The starting design is a nanobody (VHH) that rests all three of its CDR loops on strands and neighbouring loops of the purine-binding chemotaxis protein CheW from Brockia lithotrophica. Every structure and binding outcome described here is a prediction, with no measured affinity behind it.

Target sequence: MELLRTEGKEGRERESKFVFFRLGSEMYGVDVRYVRSIERLGAVTRVPHSPPYVRGVMNLRGSVIPLVDLRLRLGLPAGETSERTRVLIVNLGDKEIGYIVDEANDVRDLTEASVEPTPEVAKTERARYLAGVARIGEELVLLLDLTRILNEEETQELEEMR

Starting nanobody sequence: EVQLVESGGGLVQAGGSLRLFCAASGFTFDGYSAAWLRQAPGKRREWVALISGIDVPLYADSVKDRFTISRDNAKNTVSLQMNSLKPEDTAIYFCARGYDNGKYLWGQGTQVTVSS

Predicted starting complex, target first:
């Protein structure tokens, strides 16, 4: 599947499915093709000397999954876990990573016509993971590119925690 | 004791500029979405500008390129710079700030009146 790009500049728009989730007061979306499953947050085993955005590891049906606190990775304030807390199990190549989110919602279709390109002013360090923005009714959804959230070195460090 | 207080409204001639401020007490703007909305007489409240918790600004088409939303974490404020004002911009402007549960807290509003 092709990633969303600068839509309307280069040609025909495409429809893609996104997993919607919430961090704080805002709705986010990621391409469903990277998400293997959505799980409840289980028991977390802390990993000494891990980066601040790493919560630890979780056992998921026998697999050890490193957990990234997505709020902290994006530079947002820490949140409290709740009954709505979910873990997005994401495949990046041959690696599995769990992203902790405040709440995970349904999968929805977005047309490229409903997606606006990232504003030029938002090409800052904080927004470097943003692929686009969508309006759904009166809600705004920030679309993240999961392939950009962790670089190759950071991903390798998580793999070593398994 | 959380509170949002808007300021900076007033009367301005068309083509002029105003800067609105929203000060928060009891909580921080840093890392949270904040928005400006407006309500003109006889109209529904409408979104004008939003700045996300990751500092992505978004604007309604009617104000794009004329209005700029900003966050100042040191002062714990959000502002709206309004340039090239038109009589159609006349409204009560409300500040809003998001909570972790996806809901918003609203201020009392500040009047902006743009005369011809």

Residues are numbered sequentially along each chain, not by an antibody scheme. The binder's CDR2 lays Leu50, Ile54, Val56, Pro57 and Leu58 across a nonpolar target surface formed by Leu76, Pro119, Val121, Ala122, Leu130, Val133, Leu140 and Leu142. Beside it, binder Ser33 and the backbone of Tyr99 hydrogen-bond to target Ser25, while the backbone of binder Gly53 bonds to target Glu26. Salt bridges join binder Asp30 and Asp55 to target Arg126, and binder Asp100 to target Arg71. All substitutions are in the binder, and each mutant is built on and compared with the running best, initially this design.

With phenylalanine in place of Leu50 and arginine in place of Tyr104, the first mutant is predicted to diminish binding. Leu50 in CDR2 lies against target Leu140, whereas Tyr104 in CDR3 only grazes target Ser25. The mutant cannot be placed reliably on the target, so its contacts are unknown, and the effects of the larger ring and the added charge cannot be separated.

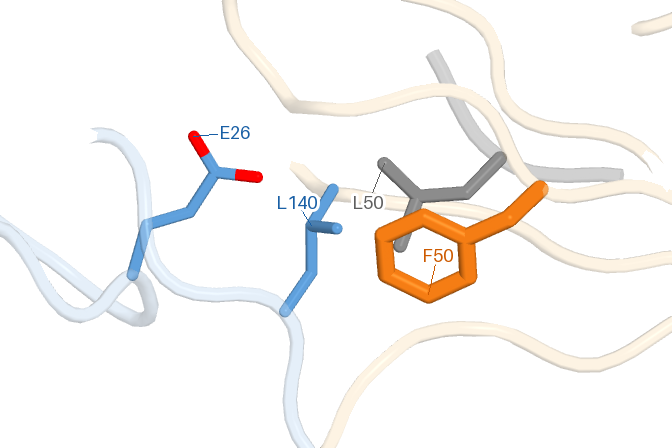
Phenylalanine in place of Leu50 near target Glu26 and Leu140, with the old side chain gray, the new one orange and the target's residues blue. These views use one predicted model apiece and draw its polar contacts as dashes; the text follows the consensus of the predictions, so the two can differ.

Valine in place of Asp55, together with phenylalanine in place of Val56, is predicted to diminish binding sharply. In the running best, Asp55 pairs with target Arg126 and Val56 nestles among target Pro119, Ala122 and Leu130. Valine cannot form a salt bridge, and phenylalanine may be too bulky for that niche, but neither explanation can be checked without a dependable model of the complex.

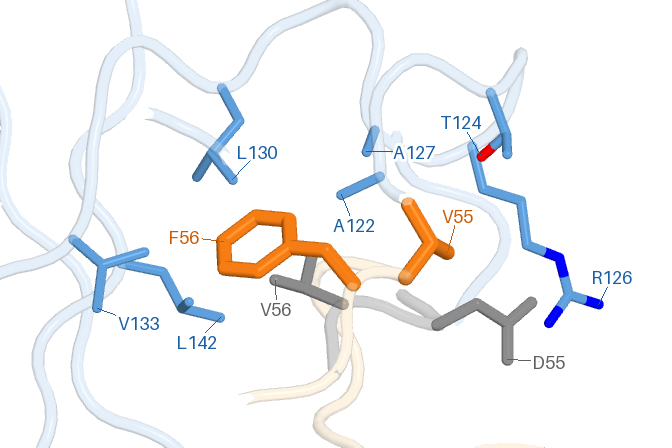
Valine in place of Asp55 and phenylalanine in place of Val56, overlaid on the earlier pose near target Ala122, Arg126 and Leu130.

Lysine in place of Gly53 is predicted to diminish binding greatly. This CDR2 glycine comes close enough to target Glu26 to hydrogen-bond through its backbone. Although lysine might be expected to complement the glutamate, the mutant finds no convincing arrangement on the target, which suggests that the loop needs the small size or backbone freedom of glycine.

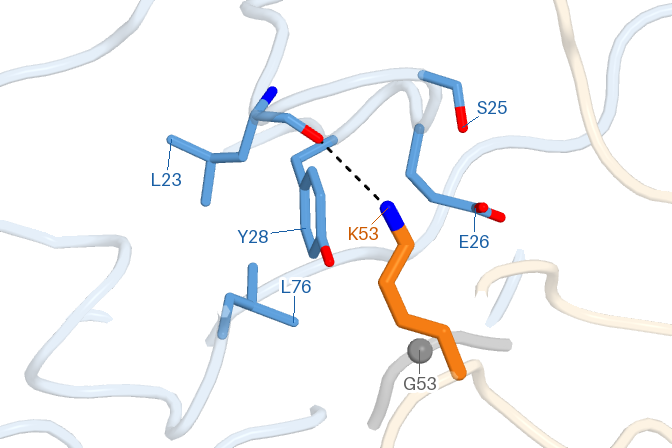
Lysine in place of Gly53, with target Ser25, Glu26, Tyr28 and Leu76.

In CDR1, asparagine in place of Asp30 is predicted to diminish binding. The aspartate forms a salt bridge with target Arg126, whereas the asparagine holds no lasting contact, and binder Val56 also parts from target Pro119. Because the two side chains are nearly the same size, the negative charge is probably what matters here.

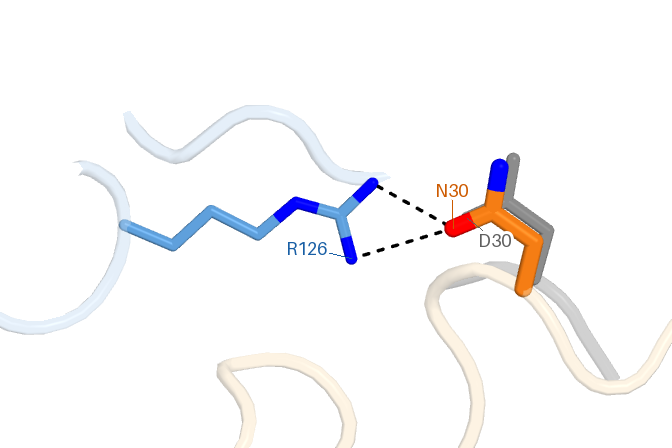
Asparagine in place of Asp30, beside target Arg126.

A mutant with tryptophan in place of Gly31 and asparagine in place of Ser33 shows a large drop in predicted binding. Beforehand, Gly31 skims target Leu76 and Pro77, while Ser33 bonds to target Ser25 and leans on Glu26. An indole ring could crowd this part of CDR1, although the mutant's position is uncertain and the asparagine may also contribute.

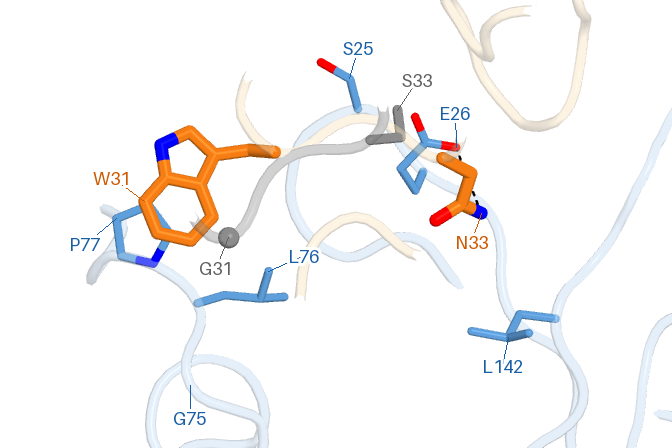
Tryptophan in place of Gly31 and asparagine in place of Ser33, with target Ser25, Glu26, Leu76 and Pro77.

Isoleucine in place of Asp30 and threonine in place of Ser33 are together predicted to diminish binding. No trustworthy pose emerges. Threonine retains a hydroxyl that could in principle still reach target Ser25, but isoleucine cannot pair with target Arg126. The loss of that charge would fit the result with asparagine at position 30, without clearing the threonine.

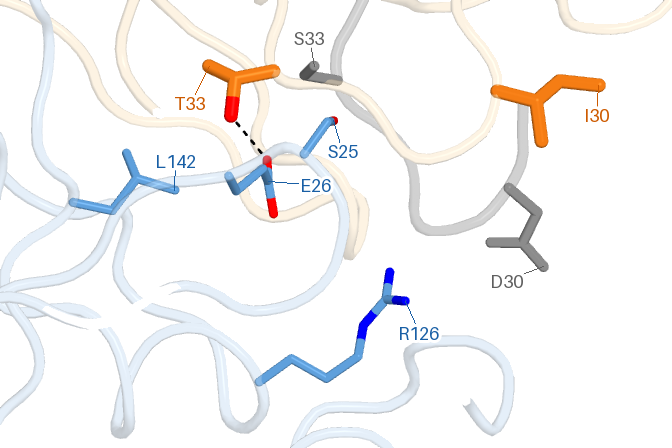
Isoleucine in place of Asp30 and threonine in place of Ser33, with target Ser25, Glu26 and Arg126.

In CDR3, glutamine in place of Gly98 plus glutamate in place of Gly102 is predicted to diminish binding. Both glycines brush target Ser25, and Gly102 also brushes target Arg22 and Gly24. Gln98 now presses against Ser25, while Glu102 finds no consistent partner. The bond from binder Ser33 to target Ser25 and the salt bridge from binder Asp100 to target Arg71 both disappear, so the added side chains seem to displace better interactions than they supply.

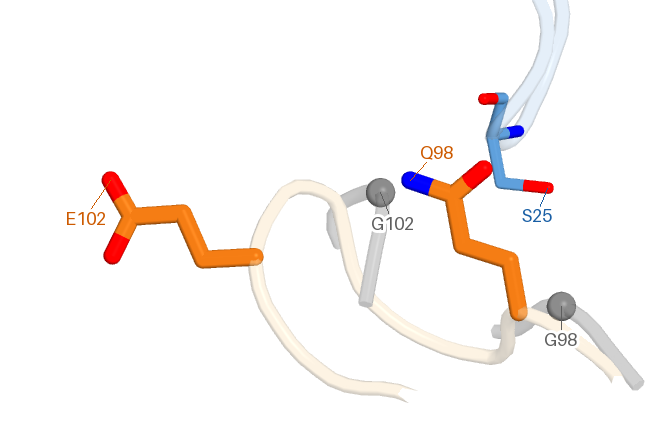
Glutamine in place of Gly98 and glutamate in place of Gly102 near target Ser25, with the old binder overlaid on the new pose.

Predicted binding falls steeply with aspartate in place of Gly31 and tryptophan in place of Tyr104. Both original residues are marginal, Gly31 beside target Leu76 and Pro77 and Tyr104 beside target Ser25. A carboxylate may sit poorly by those nonpolar residues, but the mutant's placement is unresolved and such light contacts do not explain the size of the loss.

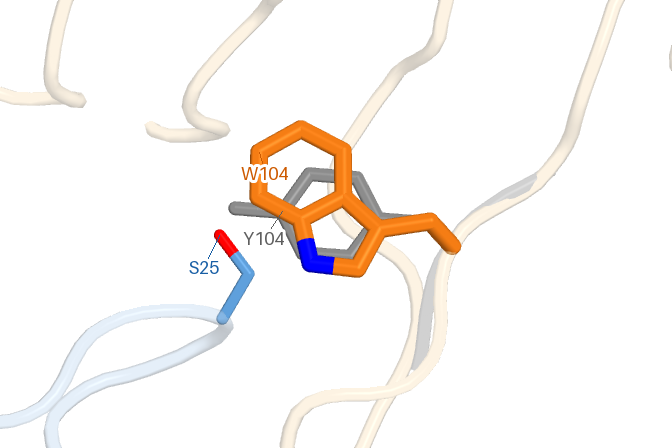
Tryptophan in place of Tyr104, overlaid on the earlier pose near target Ser25.

Threonine in place of Ile54 is predicted to diminish binding severely. From CDR2, the isoleucine fits against target Leu76 and Leu142, whereas the threonine mutant has no well-defined pose. A shorter, more polar side chain would cover these leucines less well, implying that Ile54 serves as a hydrophobic anchor.

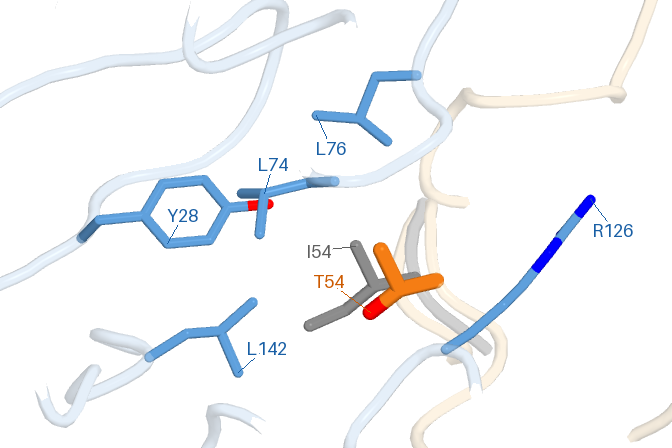
Threonine in place of Ile54, overlaid on the earlier pose among target Tyr28, Leu74, Leu76, Arg126 and Leu142.

Tyrosine in place of Leu50 leaves predicted binding essentially unchanged. The ring preserves the contact with target Leu140, and the residue gains a hydrogen bond to target Glu26, perhaps offset by the cost of removing water from both partners. An aromatic ring can evidently fit here, so ring size alone is unlikely to explain the earlier mutant containing Phe50. The running best keeps its leucine.

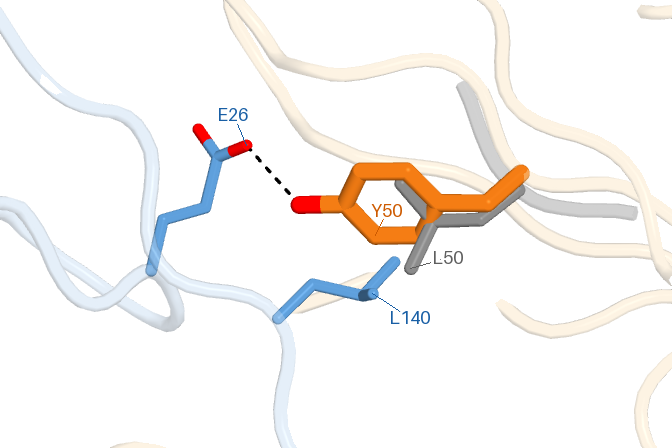
Tyrosine in place of Leu50, with target Glu26 and Leu140.

Combining glutamine in place of Tyr32 with glutamine in place of Gly98 is predicted to diminish binding. In CDR1, Tyr32 rests on target Pro77, whereas Gln32 merely skirts target Ser25. Gln98 makes a backbone hydrogen bond to Ser25, yet binder Ser33 and Asp100 again lose their links to target Ser25 and Arg71. The recurrence casts suspicion on Gln98, although it is never tested alone.

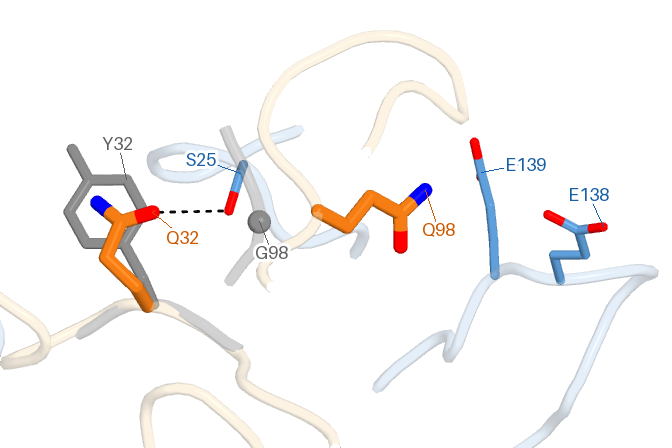
Glutamine in place of both Tyr32 and Gly98 near target Ser25, Glu138 and Glu139, with the old binder overlaid on the new pose.

Leucine in place of Gly31 with aspartate in place of Gly53 is predicted to diminish binding by a wide margin. The glycines lie by target Leu76 and Pro77 and by target Glu26, respectively, and the mutant's contacts cannot be assigned. Aspartate might repel Glu26, but since lysine at position 53 also fares badly, restricted space or backbone geometry is the more consistent reading. Leu31 may add to the loss.

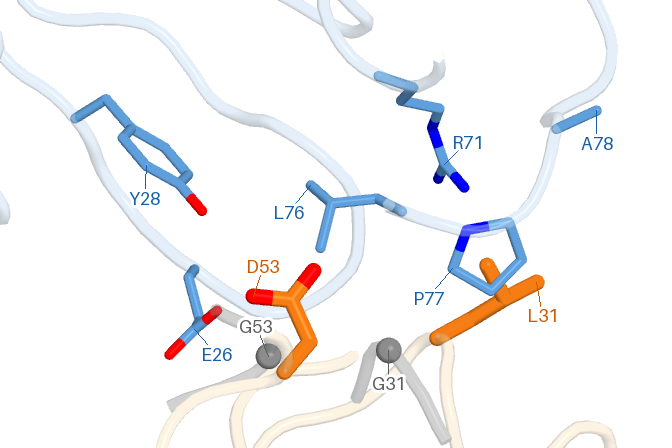
Leucine in place of Gly31 and aspartate in place of Gly53, overlaid on the earlier pose near target Glu26, Tyr28, Leu76 and Pro77.

With valine in place of Tyr32 and glutamate in place of Asp55, predicted binding is greatly diminished. Valine removes the ring that covers target Pro77, while glutamate keeps the charge facing target Arg126 but on a longer side chain. The modelled complex is too uncertain to show which change matters more.

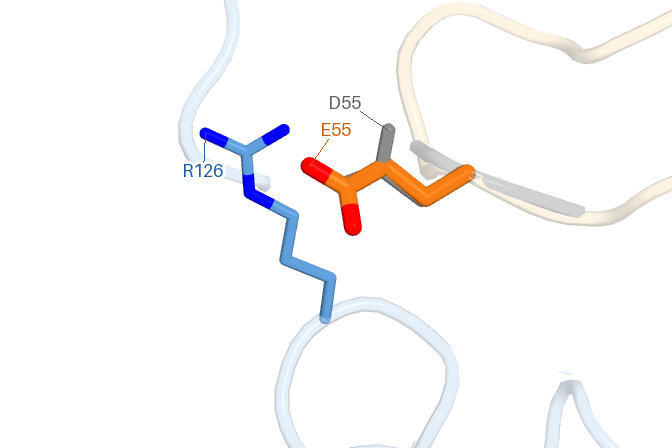
Glutamate in place of Asp55, overlaid on the earlier pose beside target Arg126.

Glutamate in place of Ser33 is predicted to boost binding. Like the serine, it hydrogen-bonds to target Ser25 and lies against target Glu26, but it now brings a like charge close to the latter. A carboxylate may accept a stronger hydrogen bond, though the contacts do not clearly account for the gain. This mutant becomes the running best, and Glu33 is carried forward.

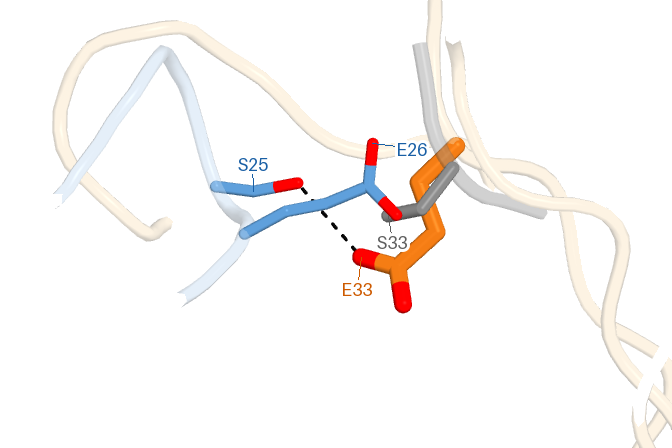
Glutamate in place of Ser33, with target Ser25 and Glu26.

On that background, isoleucine in place of Tyr99 and lysine in place of Asp100 are predicted to diminish binding drastically. The backbone bond from position 99 to target Ser25 and the salt bridge from position 100 to target Arg71 give way to glancing contacts with Ser25. Farther off, binder Trp47, Leu58 and Tyr59 lose contacts with target Leu140, Val133 and Arg135, respectively, while binder Gly53 gains a backbone bond to target Arg126. Reversing the charge opposite an arginine plausibly shifts the whole nanobody, but this mutant does not isolate that effect.

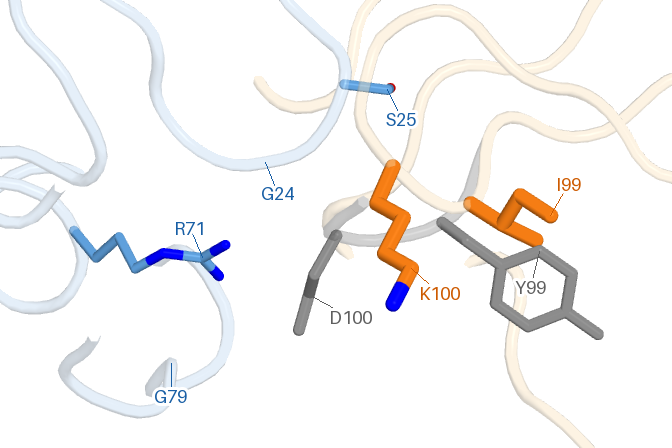
Isoleucine in place of Tyr99 and lysine in place of Asp100, with target Gly24, Ser25, Arg71 and Gly79.

The pairing of isoleucine in place of Pro57 with leucine in place of Tyr99 is predicted to boost binding. Leu99 keeps the backbone-to-backbone bond with target Ser25, which needs no aromatic ring. Ile57 gives up the proline's contact with target Val121 without settling on another, and binder Trp47 and Val56 lose target Leu140 and Leu130, respectively. These contacts leave the improvement unexplained. Both substitutions join Glu33 in the running best.

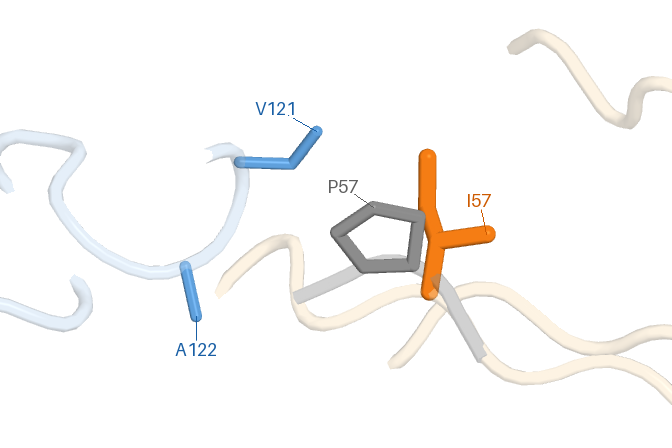
Isoleucine in place of Pro57, with target Val121 and Ala122.

Histidine in place of Tyr59, alongside tyrosine in place of Asn101, is predicted to boost binding. In CDR2, the backbone bond from position 59 to target Arg135 fades to a light touch. In CDR3, where Asn101 hardly reaches target Arg22, Tyr101 bonds backbone to backbone with target Gly24, hydrogen-bonds to target Ser82 and lies against target Arg84 and Asp102. Binder Gly102 also gains a backbone bond with Gly24, although binder Tyr104 loses a bond to the backbone of target Ser25 and binder Asp100 nears the like charge of target Asp102. The wider CDR3 footprint is a plausible source of the gain, but the two substitutions are tested only together, and both are kept.

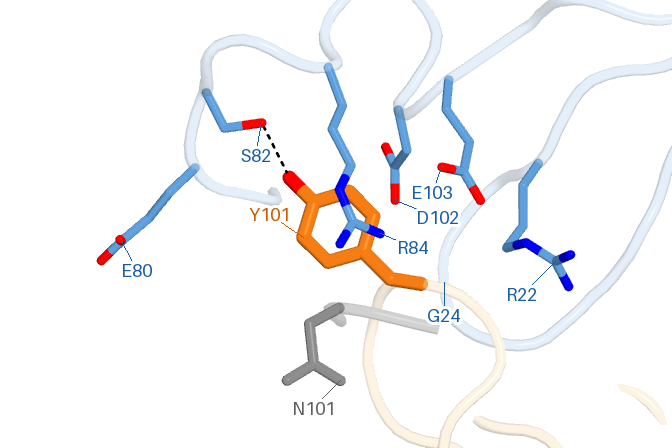
Tyrosine in place of Asn101, with target Arg22, Gly24, Ser82, Arg84 and Asp102.

The best design overall thus carries Glu33, Ile57, His59, Leu99 and Tyr101, which together are predicted to boost binding greatly over the start. Its interface is modelled with confidence. Here binder Ile57 does engage the target, bonding to the backbone of Glu120 and resting against Glu120 and Ala122, while binder Asp55 makes a backbone bond with target Ala122 instead of its original salt bridge.

Final nanobody sequence: EVQLVESGGGLVQAGGSLRLFCAASGFTFDGYEAAWLRQAPGKRREWVALISGIDVILHADSVKDRFTISRDNAKNTVSLQMNSLKPEDTAIYFCARGLDYGKYLWGQGTQVTVSS

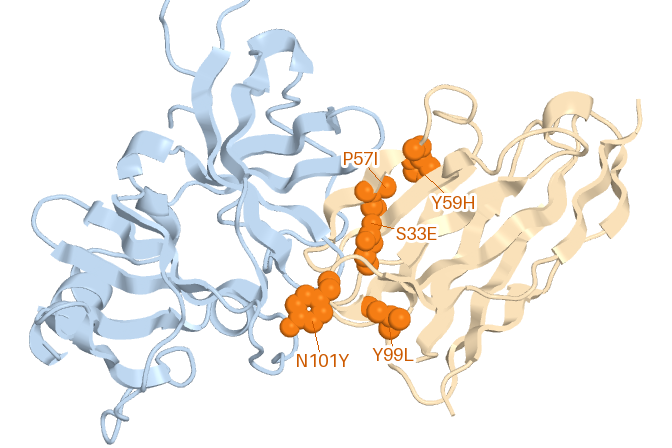
The whole final complex, with the target pale blue, the binder pale orange and the side chains that differ from the start as orange spheres.

Against this face of CheW, the predictions favor a binder with a hydrophobic CDR2 flanked by acidic residues. Ile54 on target Leu76 and Leu142 is the best-supported nonpolar anchor, accompanied by Val56, Leu58 and either leucine or tyrosine at binder position 50. The favored designs keep glycine at binder position 53, Asp30 opposite target Arg126 and Asp100 opposite target Arg71, and glutamate is preferred to serine at binder position 33. CDR3 does best with its backbone bonded to target Gly24 and Ser25, with leucine at position 99 and a tyrosine at 101 reaching target Ser82 and Arg84, although these two, like Ile57 and His59, are supported only as members of pairs.

The predictions most directly disfavor lysine at binder position 53, a small polar residue at 54 and loss of the charge at 30. Paired substitutions add more tentative warnings against side chains at Gly31 or Gly98, removal of the Tyr32 ring, extra bulk at Val56, changes to Asp55 and a positive charge at position 100.